User: The target is a bacterial thioredoxin-like fold domain-containing protein.

Target sequence: MDTVSYPHKEVIEFINSSLIPLRARSDAQPLATDFNLKWTPTLIILDTEGKEHHRTVGFLSPEELIPSLLLGIAKVHFDLNAFKEALSYMEKILSDFPKSSMAPEAIYLKGVCQYKDTKNPKGLKEAYEQLQAKYPENEWTKRAYPYRLL

Starting minibinder: MSLREEILRKIRKSKFSPKTRRIPADALLSGSGEDGDDFDAEDLFVFKFLESDDSKRKIVLLIFV

A model of the two together, with the target as the first chain:
Amino acid sequence: MDTVSYPHKEVIEFINSSLIPLRARSDAQPLATDFNLKWTPTLIILDTEGKEHHRTVGFLSPEELIPSLLLGIAKVHFDLNAFKEALSYMEKILSDFPKSSMAPEAIYLKGVCQYKDTKNPKGLKEAYEQLQAKYPENEWTKRAYPYRLL
Amino acid sequence: MSLREEILRKIRKSKFSPKTRRIPADALLSGSGEDGDDFDAEDLFVFKFLESDDSKRKIVLLIFV
């Protein structure tokens, strides 16, 4: 009987090395209301100002959870206009977790980061080409469709 | 003052925390139990401080279980 509800050692090591983990009960108030908690488990990525940048709702397998958290870290940097840092996290997702369901979004946001960092739209076109080749039916490929002509 | 504001203040103070505890392996996403898994505001600063050569930015993972 395989249960994926138990944390794996590599997930714990990733969280402890990459993040400051804070655990709360689902009925903790006012915290649960302040963050609009709807389901458990819910994992929320916050910056140093306590602003939310990403959340993961519900259970994810270890192979999906780590790339989801990397995406959240990348989005903190992205929202703070640190596009070189965000880009490096997108590349880490694509390098270490190429089969993750996060990979299409990481390809897309990598292209956006390259554009915002350099003002060169080439990264957006390359993102579309990679998405079309690997994930032709994916939502992120559909979103990248306008970039085909850049 | 909201608990969220207290969390923010403690995150800023933990920037140079002298000592932290790691999350036990079985506590991360376990369901809510009555004992041993209750984190209050003091527990928020028990965790290992993240460092990089060029950045002191801290990114928090708030886990509701």
């Amino acid at each position: 009987m395989d249960t994926v509800s138990y944390p794996h050692k590599e997930v714990i090591e990733f969280i402890n090395s990459s993040l400051i983990p804070l655990r709360a009960r689902s009925d903790a108030q006012p915290l649960a209301t302040d963050f609009n908690l709807k389901w458990t488990p819910t994992l929320i990525i916050l910056d140093t100002e306590g602003k939310e940048h990403h959340r993961t709702v519900g259970f994810l397998s270890p192979e999906e959870l780590i790339p989801s958290l990397l995406l959240g870290i990348a989005k903190v940097h992205f929202d703070l206009n640190a596009f070189k840092e965000a880009l490096s996290y997108m590349e880490k997702i694509l390098s270490d977790f190429p089969k993750s369901s996060m990979a299409p979004e990481a390809i897309y946001l990598k292209g956006v980061c390259q554009y915002k960092d350099t003002k060169n739209p080439k990264g957006l076109k390359e993102a579309y080409e990679q998405l079309q080749a690997k994930y032709p039916e994916n939502e992120w490929t559909k979103r990248a469709y306008p970039y085909r002509l850049l | 003052m909201s608990l969220r504001e207290e969390i923010l203040r403690k995150i800023r103070k933990s920037k140079f925390s002298p000592k932290t505890r790691r999350i036990p392996a079985d506590a991360l996403l376990s369901g809510s139990g009555e004992d041993g898994d209750d984190f209050d505001a003091e527990d928020l600063f028990v965790f290992k401080f993240l460092e990089s050569d060029d950045s002191k930015r801290k990114i928090v993972l708030l886990i509701f279980v």

All structures and changes in binding here are computed predictions, unconfirmed by measurement.

With the starting binder as the reference, the first candidate makes the edits I23V and L61E. Binder I23, in helix 2, has no lasting target contact. L61, in the binder's strand, rests against target I15, L19, L43, I45 and L69 and forms backbone hydrogen bonds with I20 and L22. What happens?

Expert: The candidate ranks worse, and its position on the target becomes uncertain. Burying a charged glutamate among hydrophobic side chains is the likely problem, though the two edits are not separated.

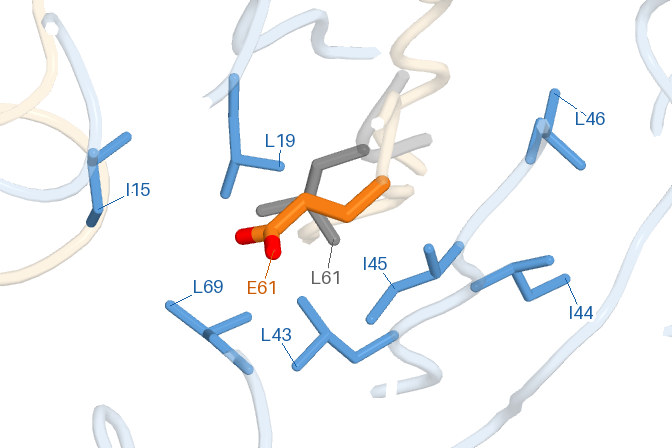
L61E with target I15, L19, L43 to L46 and L69, showing the old side chain in gray, the new one in orange and target residues in blue. Here and below, any dashes link polar atoms that lie close in one sampled model; only those that persist from model to model count as bonds in the text.

User: What about L44Y, in helix 3, where the leucine makes no consistent contact?

Expert: The ranking is about level, so the reference stays. The pose shifts, with Y44 meeting target P21 and L22, binder L3 reaching target G50, and binder K58 reaching target T48. Added contacts need not raise predicted affinity.

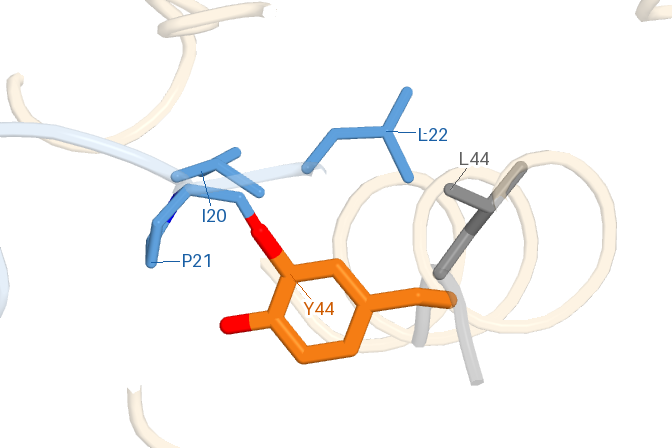
L44Y with target I20, P21 and L22.

User: And L61Y, replacing the strand leucine that sits among target I15, L19, L43, I45 and L69?

Expert: Predicted affinity decreases, and no reliable pose emerges. Tyrosine's bulky ring and polar hydroxyl probably fit poorly in this aliphatic pocket, so leucine stays.

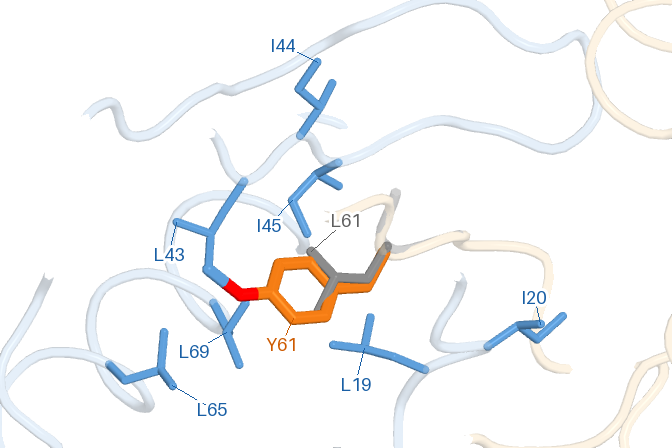
L61Y amid target residues including L19, L43, I45 and L69.

User: The next candidate pairs R4A in helix 1 with L50K in helix 3. R4 has no stable contact, and L50 only grazes target N16. How does it fare?

Expert: The calculation has no real preference, and neither edit is kept. The pose moves, but neither new residue settles against the target, suggesting that these side chains contribute little at this stage.

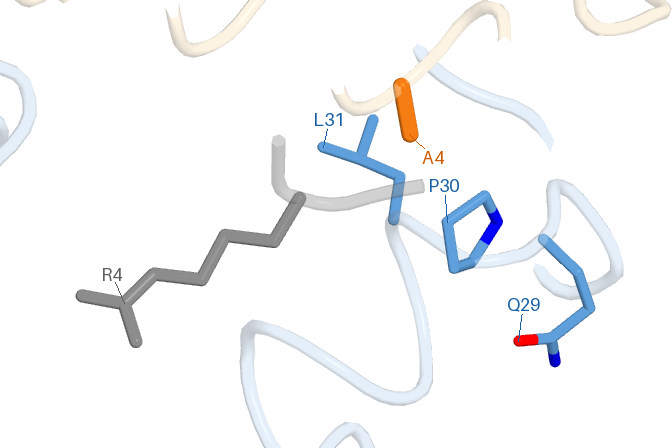
R4A with target Q29, P30 and L31, the old binder overlaid on the new pose.

User: Binder K58, in the loop before the strand, leans on target I20. What does K58L do?

Expert: It underperforms in silico and is dropped. The binder cannot be placed reliably, so contacts offer no explanation. Perhaps lysine suits a partly exposed site, its carbon chain touching the target while its charge stays in water.

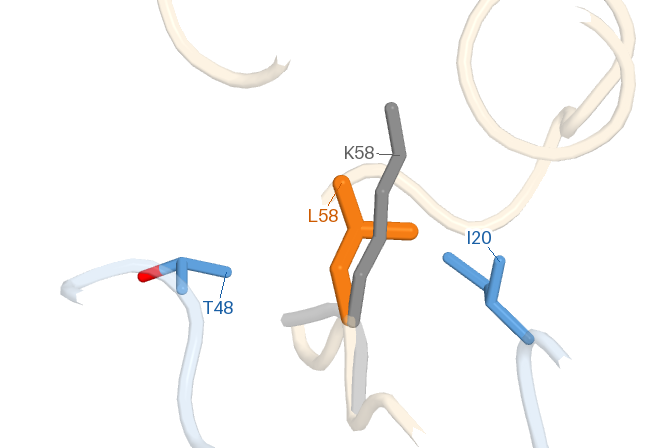
K58L with target I20 and T48.

User: What about L62D? This strand leucine touches target L22, L31, F35 and L46, and its backbone pairs with I44.

Expert: The calculation disfavors it, and the reference stands. No dependable pose results, probably because aspartate covers less of this hydrophobic surface and brings a charge that is costly to bury.

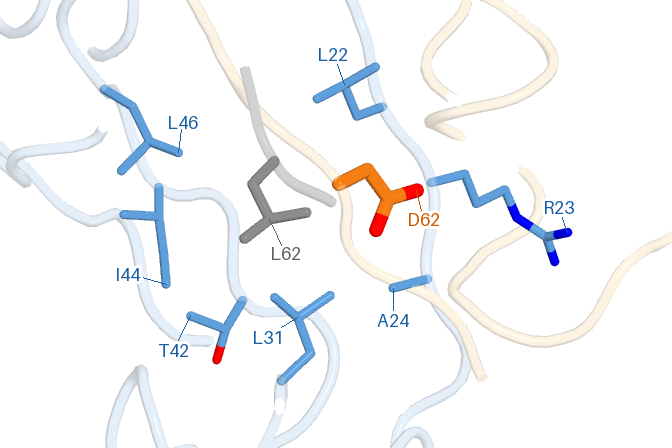
L62D overlaid on the earlier pose, with target residues including L22, L31, I44 and L46.

User: Binder P24, in helix 2, has no persistent target contact. How does P24M compare?

Expert: Predicted affinity increases, making this the new reference. M24 lies against target L22 in a shifted pose, where binder F16, S17 and K19 meet target I20, E49 and G50, respectively. Methionine offers a flexible hydrophobic chain, and removing proline may also let the helix settle differently.

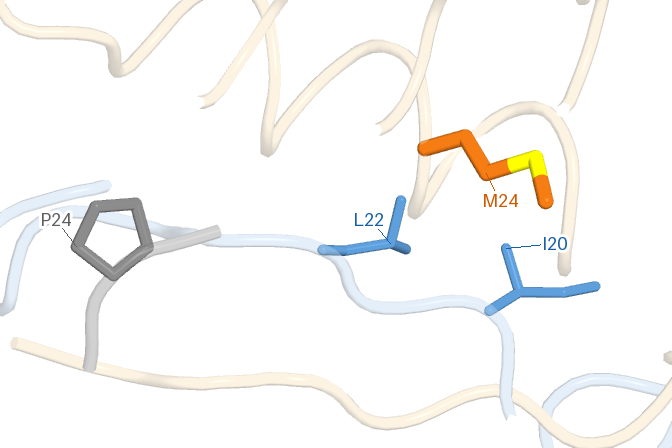
P24M with target I20 and L22, the old binder overlaid on the new pose.

User: Next is I59V, in the strand. The isoleucine contacts target L19, I73 and V76, with backbone bonding to I20.

Expert: It ranks about the same, so I59 stays. Valine preserves those interactions and also touches target I45. The site appears to tolerate a smaller branched hydrophobic residue that likewise suits a strand.

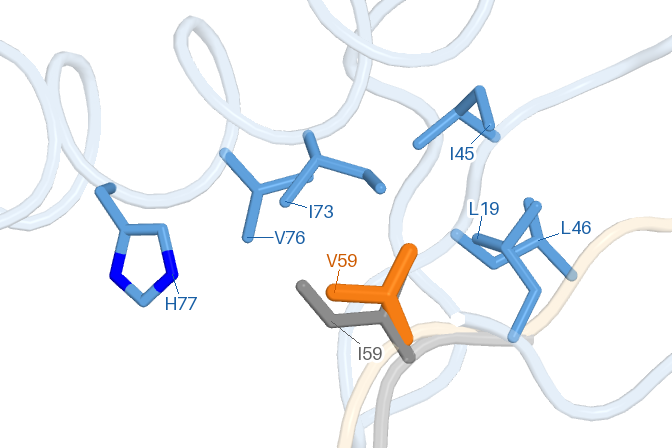
I59V with target residues including L19, I45, I73 and V76.

User: What about K19L, where the helix 2 lysine rests against target G50?

Expert: Predicted affinity is essentially unchanged, and the edit is left behind. Leucine still meets target G50, while binder S17 gains a hydrogen bond to the backbone of target E49. The lysine's charge seems dispensable.

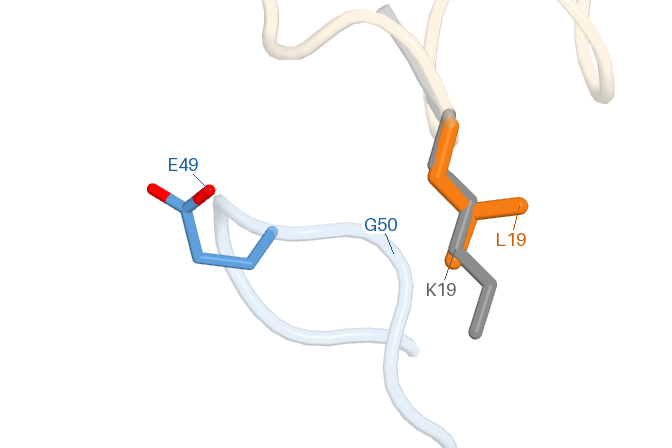
K19L with target E49 and G50.

User: Strand residue V60 touches target I20, L22 and L46 and pairs with the L46 backbone. What comes of V60M?

Expert: The two designs are comparable by the score, so valine remains. Methionine keeps the same partners, and binder I23 gains contact with target G50. There seems to be room for a longer nonpolar chain, but little reward.

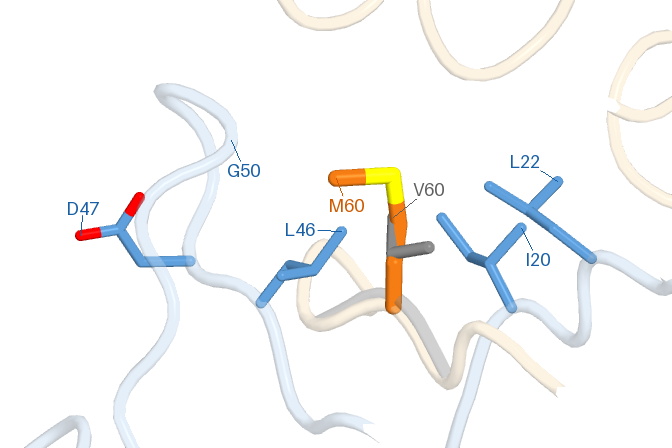
V60M with target I20, L22, L46, D47 and G50.

User: In helix 2, T20 hydrogen-bonds to the backbone of target T48 and G50. How does T20A fare?

Expert: It outperforms the reference in silico and is carried forward with P24M. A20 sits against target E49, binder F16 reaches target T48, and binder S17 pairs with the T48 backbone. Binder K19, I23 and V60 lose their respective contacts with target G50, L46 and L22. The smaller, helix-friendly alanine may let its neighbors fit this target loop well enough to outweigh the lost interactions.

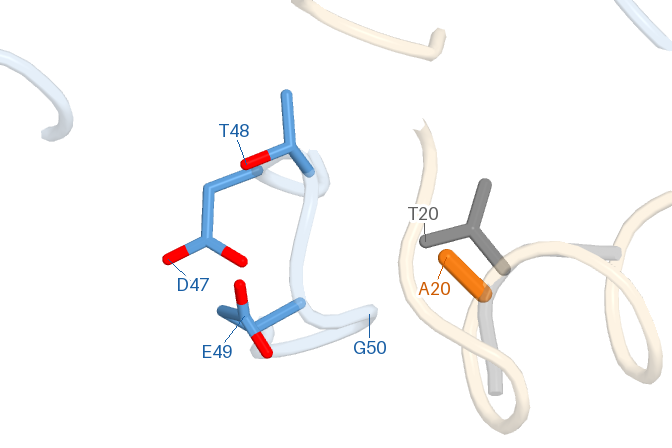
T20A with target D47, T48, E49 and G50.

User: At the strand's end, V65 forms backbone hydrogen bonds with target A24 and S26. What does V65H change?

Expert: The ranking hardly moves, and the reference keeps valine. Histidine retains the backbone bonds, hydrogen-bonds to target R23 and lies against R23, A24 and R25. These additions may only repay the cost of taking polar groups out of water.

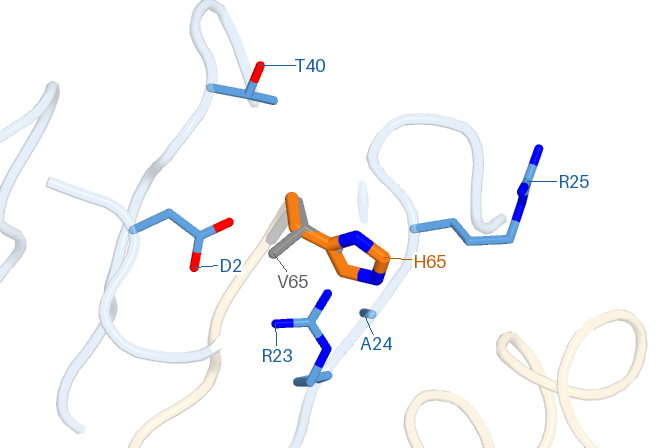
V65H with target D2, R23, A24, R25 and T40.

User: And F16L? This loop phenylalanine now contacts target I20 and T48.

Expert: Predicted affinity decreases sharply, so F16 stays. Leucine holds no lasting contact, and binder A20 loses target E49, although binder I23 regains target L46 and binder V60 meets target I20 and L22. The aromatic ring probably supplies the reach and broad surface that anchor this loop.

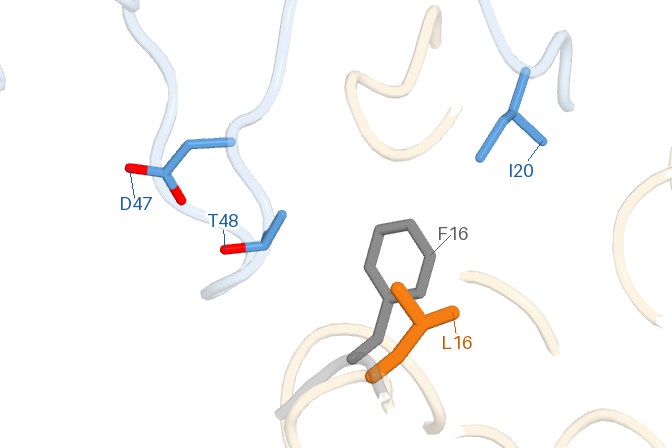
F16L with target I20, D47 and T48.

User: Another candidate combines I23F, I59L, L61Q and L62Y. In helix 2, I23 now touches target L31, F35 and G50. Along the strand, I59 meets target L19, I73 and V76, L61 fills its aliphatic pocket, and L62 meets target F35 and L46. What is the result?

Expert: It is far inferior by the score, and no edit is kept. Its pose is too uncertain to read. A polar glutamine in the pocket is a plausible cause, consistent with L61E and L61Y, but the added rings or the altered branching at position 59 could also contribute.

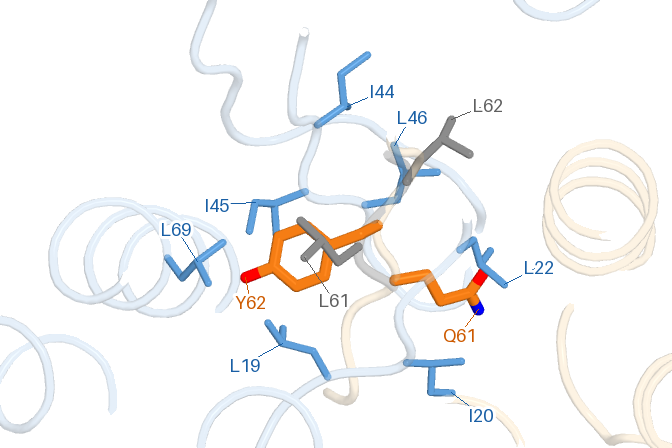
L61Q and L62Y with target residues including L19, L22, I45, L46 and L69.

User: What about S17Y, L28Q, F49M and L50V together? Loop residue S17 hydrogen-bonds to the backbone of target T48 and E49. L28, in helix 2, brushes target R23. In helix 3, F49 rests on target I20, which L50 only skims.

Expert: This candidate ranks far worse, leaving the reference in place. The pose shifts, and none of the new residues keeps hold of the target. Binder F16, A20 and I23 also lose target I20, E49 and L31, respectively. Replacing the compact serine may disrupt the fit between the loops, though no edit is isolated.

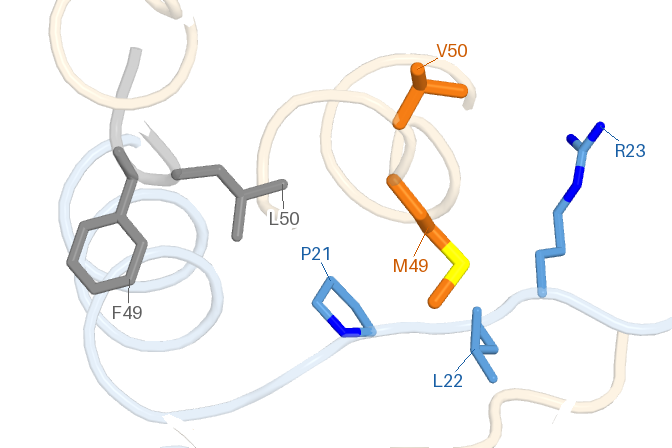
F49M and L50V with target P21, L22 and R23, the old binder overlaid on the new pose.

User: Next come F49S and I63T. F49 contacts target I20, while strand residue I63 touches target R23 and L43 and has backbone bonds to L22 and A24. How do they do?

Expert: The calculation favors the pair, and both join the reference. S49 still meets target I20, now joined by binder L50. T63 keeps the backbone bonds and target L43 but not R23, and binder L61 loses target I45. Serine may let helix 3 sit closer, while threonine preserves the branching that suits a strand. Either edit, or both, could account for the gain.

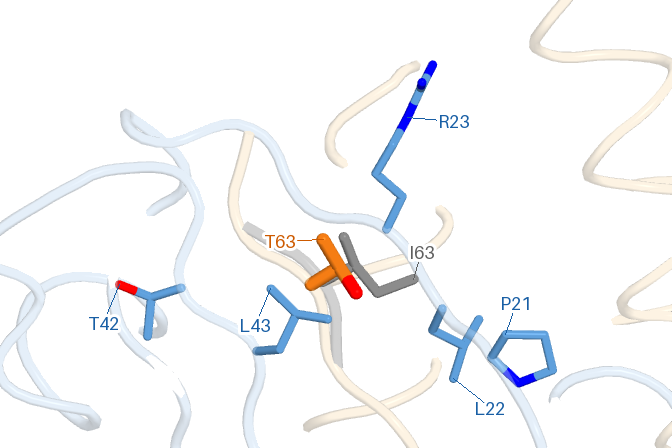
I63T with target P21, L22, R23, T42 and L43.

User: What about F45M, S52R, R57P and V65H? In helix 3, F45 touches target N16 and P21. In the following loop, S52 has no regular contact, while R57 bonds to the backbone of target N16 and touches target S17. V65 now meets target R23 alongside its backbone pairing.

Expert: The combination ranks better and becomes the reference. M45 keeps the phenylalanine's partners. R52 hydrogen-bonds to the backbone of target N16 and L19 and touches target S17, while P57 meets target H77. H65 keeps the backbone pairing, hydrogen-bonds to target R23 and contacts R23 and A24.

R52 may take over the former role of R57, leaving proline to stiffen the loop. V65H alone is neutral in an earlier reference, hinting that the gain involves the other edits, but none can be credited individually.

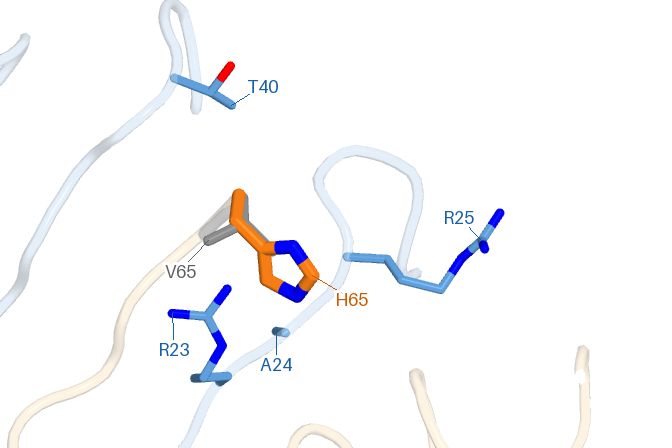
V65H with target R23, A24, R25 and T40.

User: Which design is best overall?

Expert: This latest reference ranks far better than the start and has a confidently predicted interface. It carries T20A, P24M, F45M, F49S, S52R, R57P, I63T and V65H.

Final binder: MSLREEILRKIRKSKFSPKARRIMADALLSGSGEDGDDFDAEDLMVFKSLERDDSKPKIVLLTFH

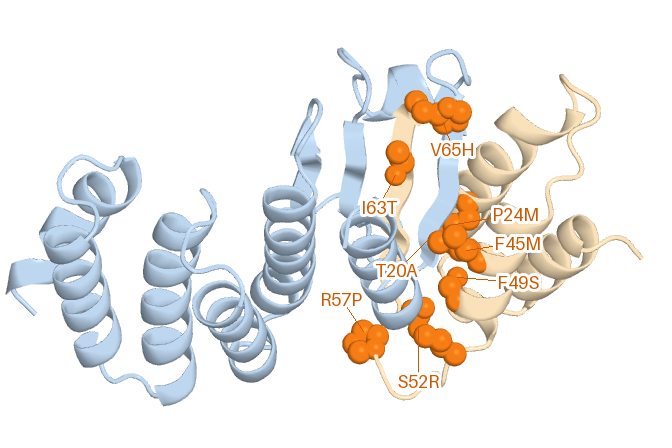
The final complex, with the target pale blue, the binder pale orange and side chains that differ from the start as orange spheres.

User: What does this target want from a binder?

Expert: The predictions favor a strand at binder positions 59 to 65 that pairs with the target backbone along I20 to S26 on one side and T42 to L46 on the other. Its core is hydrophobic: isoleucine or valine at 59, valine or methionine at 60, and leucine at 61 and 62. Binder F64 covers the patch around target L31, F35 and I44, although no edit tests it. Threonine at 63 and histidine at 65 are compatible with the pairing.

Around the strand, the favored binder has aromatic F16 against target I20 and T48, small S17 and A20 against the target loop at T48 and E49, and hydrophobic M24 on target L22. Lysine is preferred to leucine at binder position 58. Binder M45, S49, R52 and P57 are supported only as parts of combinations.

The predictions argue against charged or bulky polar residues at binder positions 61 and 62, against shrinking F16 to leucine and, less certainly, against a large residue at 17. They favor side chains that fit their sites, since extra contacts alone often leave predicted affinity unchanged.